The target is a Nudix hydrolase domain-containing protein, or possibly one domain of it. Its binding site spans helices, strands and loops, mixing nonpolar side chains with polar groups.

Target sequence: MTFDDFKVLASKVENLELPGKKALFKMAPMERVKELKDVDIKALNPREAAVTALFYPNKDNQTFLILILRKTYKGVHSAQIGFPGGKVEPEDKDLKDTAKRETEEEVGVPYDDIQLIKKMTTAYIPPSNFNVHPFIGYIEDTPKLIKQDDEVEDIVLVDIDDFLNEDSLIEETLTTSYATELTVPAFHLNGHVVWGATAMMLSEIKTLFKQVL

The starting design is a 93-residue minibinder: MTDEEKQYEIVKKAYKALKKYKNGELNSEEFAEAVEEVRKDAEKAFGDDNEFLNNLFKLMMKLAASGGDEDFLENLDFLLRQYFYFFQHGYRF

Backbone model:
Amino acid sequence: MTFDDFKVLASKVENLELPGKKALFKMAPMERVKELKDVDIKALNPREAAVTALFYPNKDNQTFLILILRKTYKGVHSAQIGFPGGKVEPEDKDLKDTAKRETEEEVGVPYDDIQLIKKMTTAYIPPSNFNVHPFIGYIEDTPKLIKQDDEVEDIVLVDIDDFLNEDSLIEETLTTSYATELTVPAFHLNGHVVWGATAMMLSEIKTLFKQVL
Amino acid sequence: MTDEEKQYEIVKKAYKALKKYKNGELNSEEFAEAVEEVRKDAEKAFGDDNEFLNNLFKLMMKLAASGGDEDFLENLDFLLRQYFYFFQHGYRF
Repeated sequence: MTFDDFKVLASKVENLELPGKKALFKMAPMERVKELKDVDIKALNPREAAVTALFYPNKDNQTFLILILRKTYKGVHSAQIGFPGGKVEPEDKDLKDTAKRETEEEVGVPYDDIQLIKKMTTAYIPPSNFNVHPFIGYIEDTPKLIKQDDEVEDIVLVDIDDFLNEDSLIEETLTTSYATELTVPAFHLNGHVVWGATAMMLSEIKTLFKQVL
Repeated sequence: MTDEEKQYEIVKKAYKALKKYKNGELNSEEFAEAVEEVRKDAEKAFGDDNEFLNNLFKLMMKLAASGGDEDFLENLDFLLRQYFYFFQHGYRF
């Protein structure tokens, strides 16, 4: 998809209703989706974070998504593919400010070059007790990417056509410590398997884009 | 054990109690007692410093007081199954 075609796509989805938690939970390992009530999540007193699904034109005017491979403690596997983003800080004006500030910090894209077009469904992440607020955004020009070595192991660039392809969705069977066997849906993107919170947010974005493609 | 691993072990105990309650193996009073025992384990590991666990136990006690409200039970079951999924497959974003 050329970046001109992507901007048409972006304009079409900007005012659409969100696919919602149903699309998020397509990537969850459960037969039925059940929503936590906002009151129940609020009772857990979660911290807040914002992330950016950031699209840009490469040198050939093809549209790419920026993901990051986060550094892990003690060399644990890279089930830690994520979006650029991080925790709300006291100085942040709003969640958009958090998303852009953290994106600049982690991948070197200038704050003022980031155009956020849509806030996606908030995802609650129980082990860390975070509400994660994803945004779709883009950059008009090909960026110079500079990873933050303290937090980022690698920058992972994904062709939007590979992301939108049906072949990006895979299933794997795992044995968990409390269950015998579990089939887990995931994305396979640019040589990485993407699970968990990032996969759930990618699922909603893919569902949204597919509605107008 | 890391703090994340300690939390995980405590959540496993809480989920075992919830499954027994869901299956009818515990009544509401027995469930509340089981939750209190898990809370004591959390207190030994973290004192009062784990906000997620403290609030999870409050929700579980509220479930017991409701007499096992079906929607509330299914919401807590879903929460804990998501906890295990994210813990094992990536909770960084």

All structures and binding outcomes here are computed predictions, not laboratory measurements. Each mutant is built on, and compared with, the best design so far, called the baseline. Residues belong to the binder unless assigned to the target.

N55, in helix 3, lies against target A43 and L44 and hydrogen-bonds to their backbone. Is predicted binding worse or better with N55I?

Far worse. Isoleucine touches the same residues, but its side chain cannot form hydrogen bonds, which probably accounts for the loss.

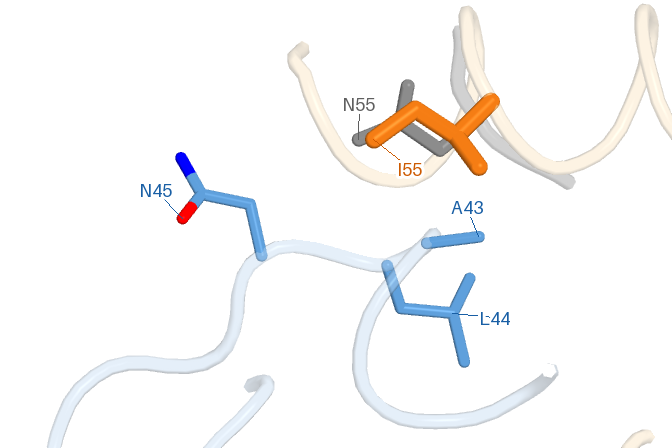
N55I beside target A43, L44 and N45, with the old side chain gray, the new one orange and target residues blue. In every panel, a dashed line is a polar contact in that particular model; a bond that most other predictions lack is treated as absent in the text.

Y15, in helix 1, has no steady contact with the target. How is the Y15F mutant expected to bind compared with the baseline?

About as the baseline does, so the edit is not kept. Phenylalanine makes no lasting contact either, suggesting that the interface has little use for the hydroxyl.

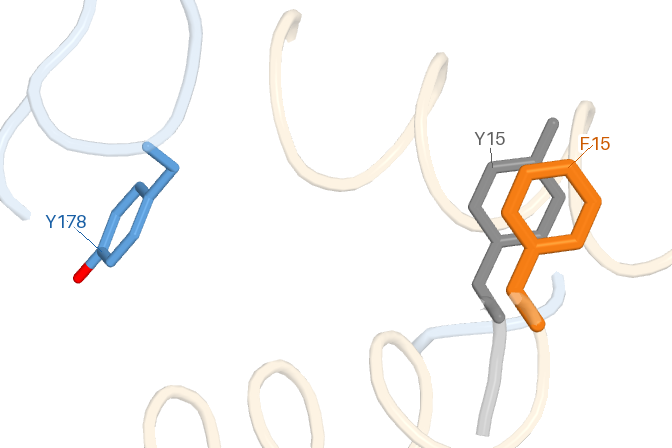
Y15F, shown with target Y178.

F78, in helix 4, rests against target F25, M30 and K34. If you tried F78Y, what outcome would you anticipate?

Essentially no change in predicted binding, and F78 stays. Tyrosine retains only target K34 of those partners. The contacts do not explain why losing the others costs so little.

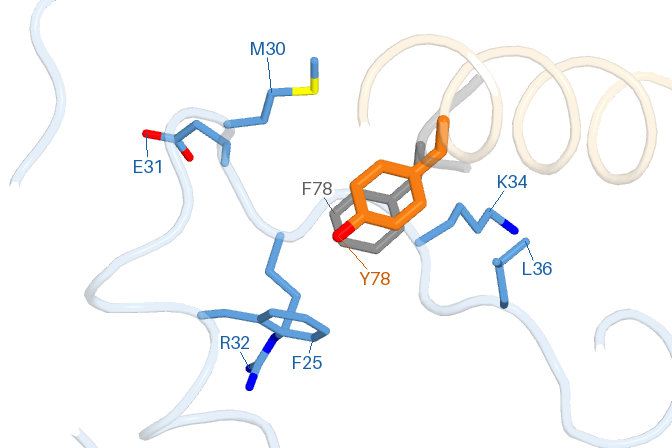
F78Y among target F25, M30, K34 and L36.

N75, in helix 4, only grazes the target loop from K34 to D40. Does the N75G mutant hold on as well as before?

Yes, and it is predicted to hold better, so N75G enters the baseline. Glycine just brushes target K37 and V39, while contacts shift elsewhere: L59, for example, now reaches target A43. Removing a polar side chain with no firm partner may let the helix settle more comfortably beside the loop.

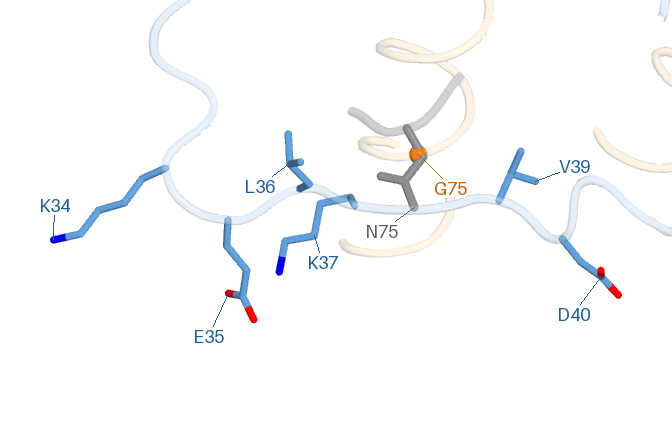
N75G beside the target loop from K34 to D40.

E4, in helix 1, has no stable target partner, while L59, in helix 3, touches target A43 and L44. Can E4K+L59K be regarded as beneficial for engaging the target?

No, the pair is predicted to be detrimental. K4 finds no partner, while K59 meets target V39 and L44 and hydrogen-bonds to the backbone of target D40. Placing a charge against nonpolar residues may cost more than that bond repays, though neither edit is tested alone.

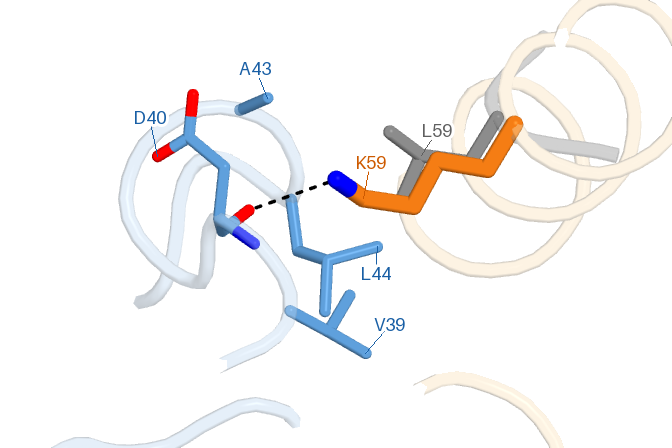
L59K with target V39, D40, A43 and L44.

E74, in helix 4, makes no sustained contact with the target. How would you characterise the binding outcome of E74K?

Predicted binding is about unchanged, and E74 stays. Lysine also forms no steady contact, which is probably why reversing the charge matters little.

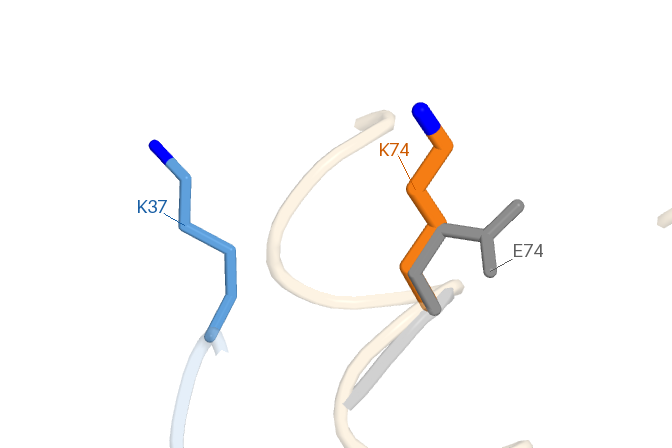
E74K, shown with target K37.

F86, in helix 4, sits among target I125, P126, P127, G196, A197 and M200. Is predicted binding worse or better with F86L?

Better, and F86L joins N75G in the baseline. Leucine gives up target P126 and M200 but keeps the rest, and H89 gains a hydrogen bond to the backbone of target W195. A smaller, still nonpolar side chain may fit this patch more easily and help its neighbours settle.

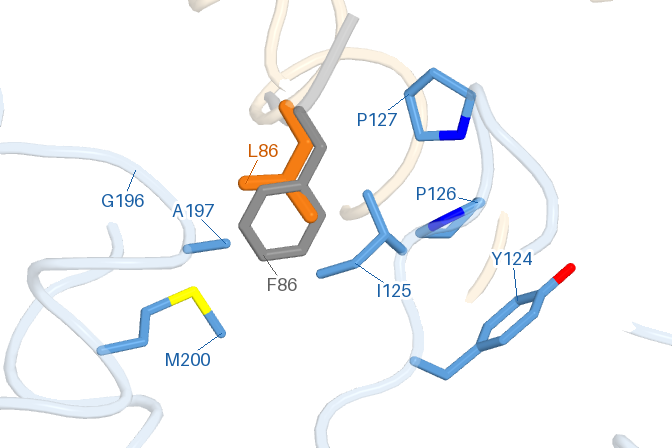
F86L among target I125, P126, P127, G196, A197 and M200.

H89, at the end of helix 4, touches target Q80, W195 and G196, hydrogen-bonding to the first two. How is the H89Q mutant expected to bind compared with the baseline?

Much more weakly. The modelled pose changes, leaving glutamine only skimming target T72, V76 and S78. Although it can form hydrogen bonds, its flexible, polar side chain seems a poor substitute for the ring's packing surface.

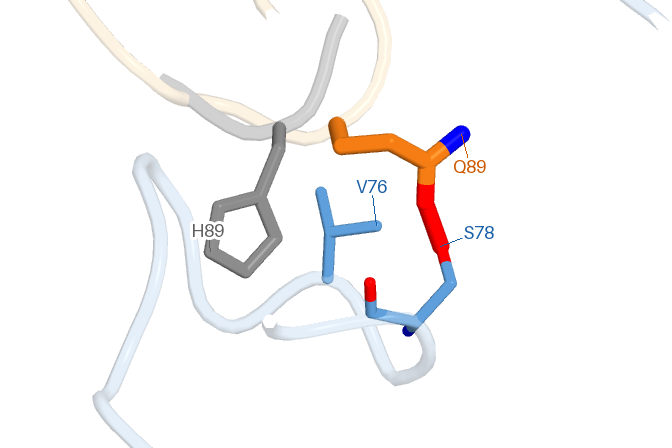
H89Q near target V76 and S78, with the old binder laid onto the new pose.

In the current baseline, N55 touches target A43 and L44 and hydrogen-bonds to the latter's backbone. What would you anticipate from N55W?

A steep decline in predicted binding. The mutant cannot be placed reliably on the target, so its contacts are unknown. Tryptophan is plausibly too bulky and unable to reproduce the small amide's bond.

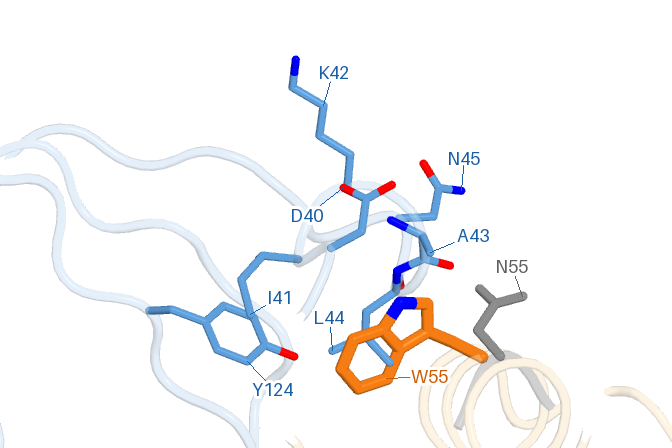
N55W laid onto the baseline pose, near target A43, L44 and N45.

Q7, in helix 1, hydrogen-bonds to the backbone of target P127. Does the Q7W mutant hold on as well as before?

No, it is predicted to hold far less well, and no trustworthy arrangement of the complex emerges. A rigid indole probably cannot reach the carbonyl as the slender glutamine does.

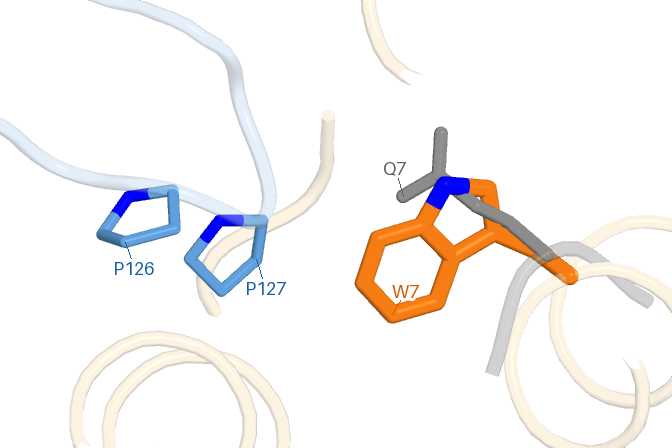
Q7W laid onto the baseline pose, beside target P126 and P127.

G75 makes only glancing contact with target V39. Can G75I be regarded as beneficial for engaging the target?

No, it is computed to be strongly detrimental. Isoleucine does press against target V39, but Q82 loses target F25, and H89 loses its bond to target W195. Since glycine outperforms both asparagine and isoleucine, this spot appears to need clearance more than added contact.

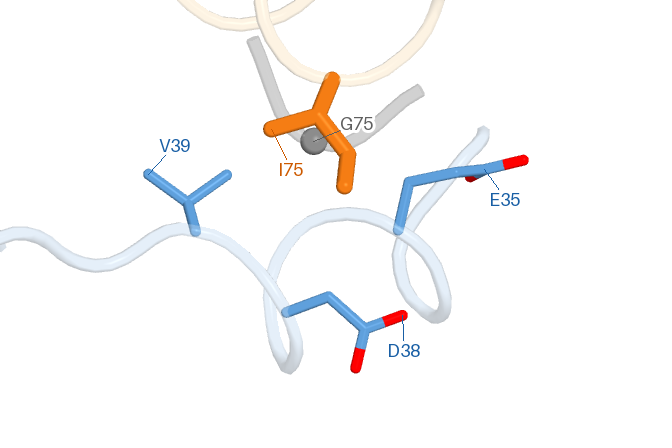
G75I with target E35, D38 and V39.

E74 still lacks a steady partner on the target. How would you characterise the outcome of E74S?

Modelled binding is essentially unchanged, and the edit is not kept. Serine likewise stays out of the interface. Negative, positive and small neutral side chains all seem acceptable here.

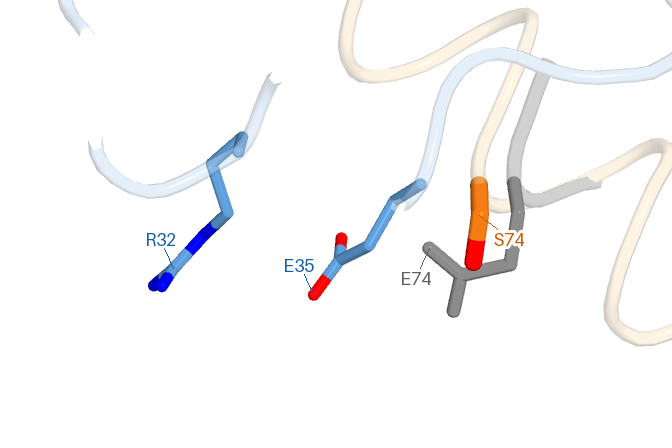
E74S, shown with target R32 and E35.

F52, in helix 3, leans on target L44 and N129. Is predicted binding worse or better with F52L?

Far worse, with no dependable model of the bound state. Leucine may be too small to fill the space the ring occupies. The substitution that helps at position 86 thus hurts here, so being nonpolar is not enough.

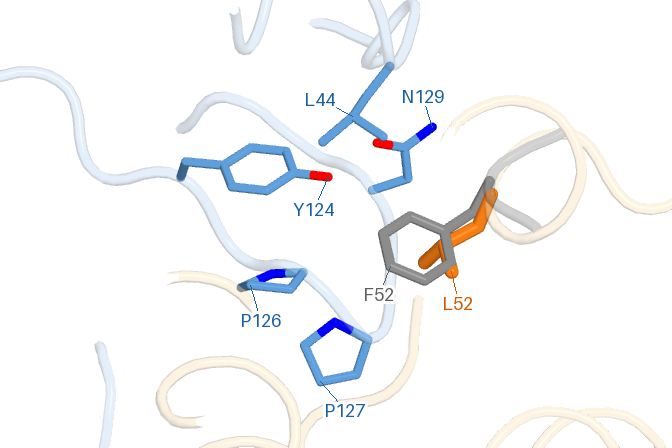
F52L laid onto the baseline pose, among target L44, Y124, P126 and N129.

N55 bonds to the backbone of target L44, whereas E74 has no regular contact. How is the N55L+E74F mutant expected to bind compared with the baseline?

Much more weakly, and its placement is too uncertain to assign contacts. N55L is the likelier cause, since other replacements of that amide also fare badly while position 74 tolerates change. A contribution from E74F cannot be excluded.

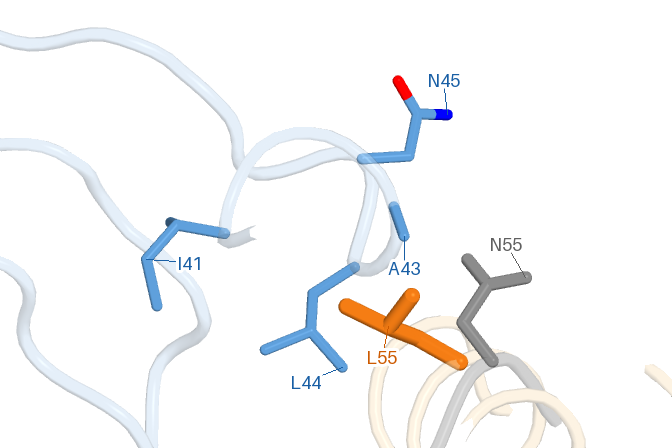
N55L laid onto the baseline pose, near target I41, A43, L44 and N45.

E9, in helix 1, has no steady target contact, while H89 lies against target Q80, W195 and G196. If you tried E9F+H89L, what would you anticipate?

An improvement in predicted binding, and both edits are kept. F9 meets target Y178, and L89 trades histidine's hydrogen bonds for a nonpolar cluster of target L174, L182, V184 and W195. Q88 also gains a backbone-to-backbone hydrogen bond with target S177. Burying more nonpolar surface is a likely reason, consistent with glutamine's poor showing at position 89, but neither edit can be credited separately.

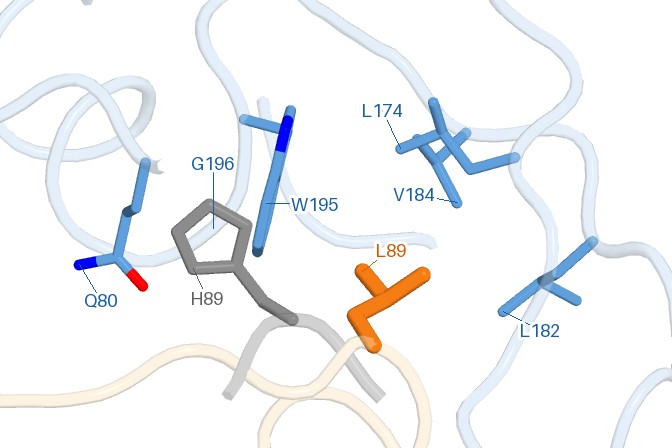
H89L among target Q80, L174, L182, V184, W195 and G196.

The best design of the series carries E9F+N75G+F86L+H89L and is predicted to bind far better than the start, with a confidently modelled interface.

Its sequence: MTDEEKQYFIVKKAYKALKKYKNGELNSEEFAEAVEEVRKDAEKAFGDDNEFLNNLFKLMMKLAASGGDEDFLEGLDFLLRQYFYLFQLGYRF

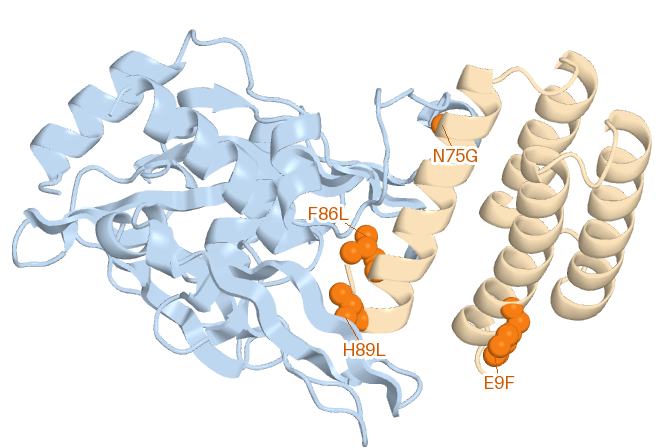
The whole final complex, with the target pale blue, the binder pale orange and side chains that differ from the start as orange spheres.

Against this target, the predictions favor a largely nonpolar face on helix 4, with side chains sized to fit. They prefer glycine at 75, beside the target loop around V39, and leucine over phenylalanine at 86, against target P127 and G196. Leucine at 89, in the cluster around target V184 and W195, is favored together with phenylalanine at 9, on target Y178. Y83, Y85, F87, Y91 and F93 also line the modelled interface, though no mutant tests them.

On the other helices, the predictions favor an aromatic ring at 52 and amides near the target backbone: glutamine at 7 and asparagine at 55, although the latter's hydrogen bond is not seen in the final model. Positions 15, 74 and 78 tolerate the single edits tried. The changes predicted to be worth avoiding are hydrophobic replacements at 7 or 55, bulk at 75, leucine at 52, glutamine at 89 and, less certainly, lysine at 59.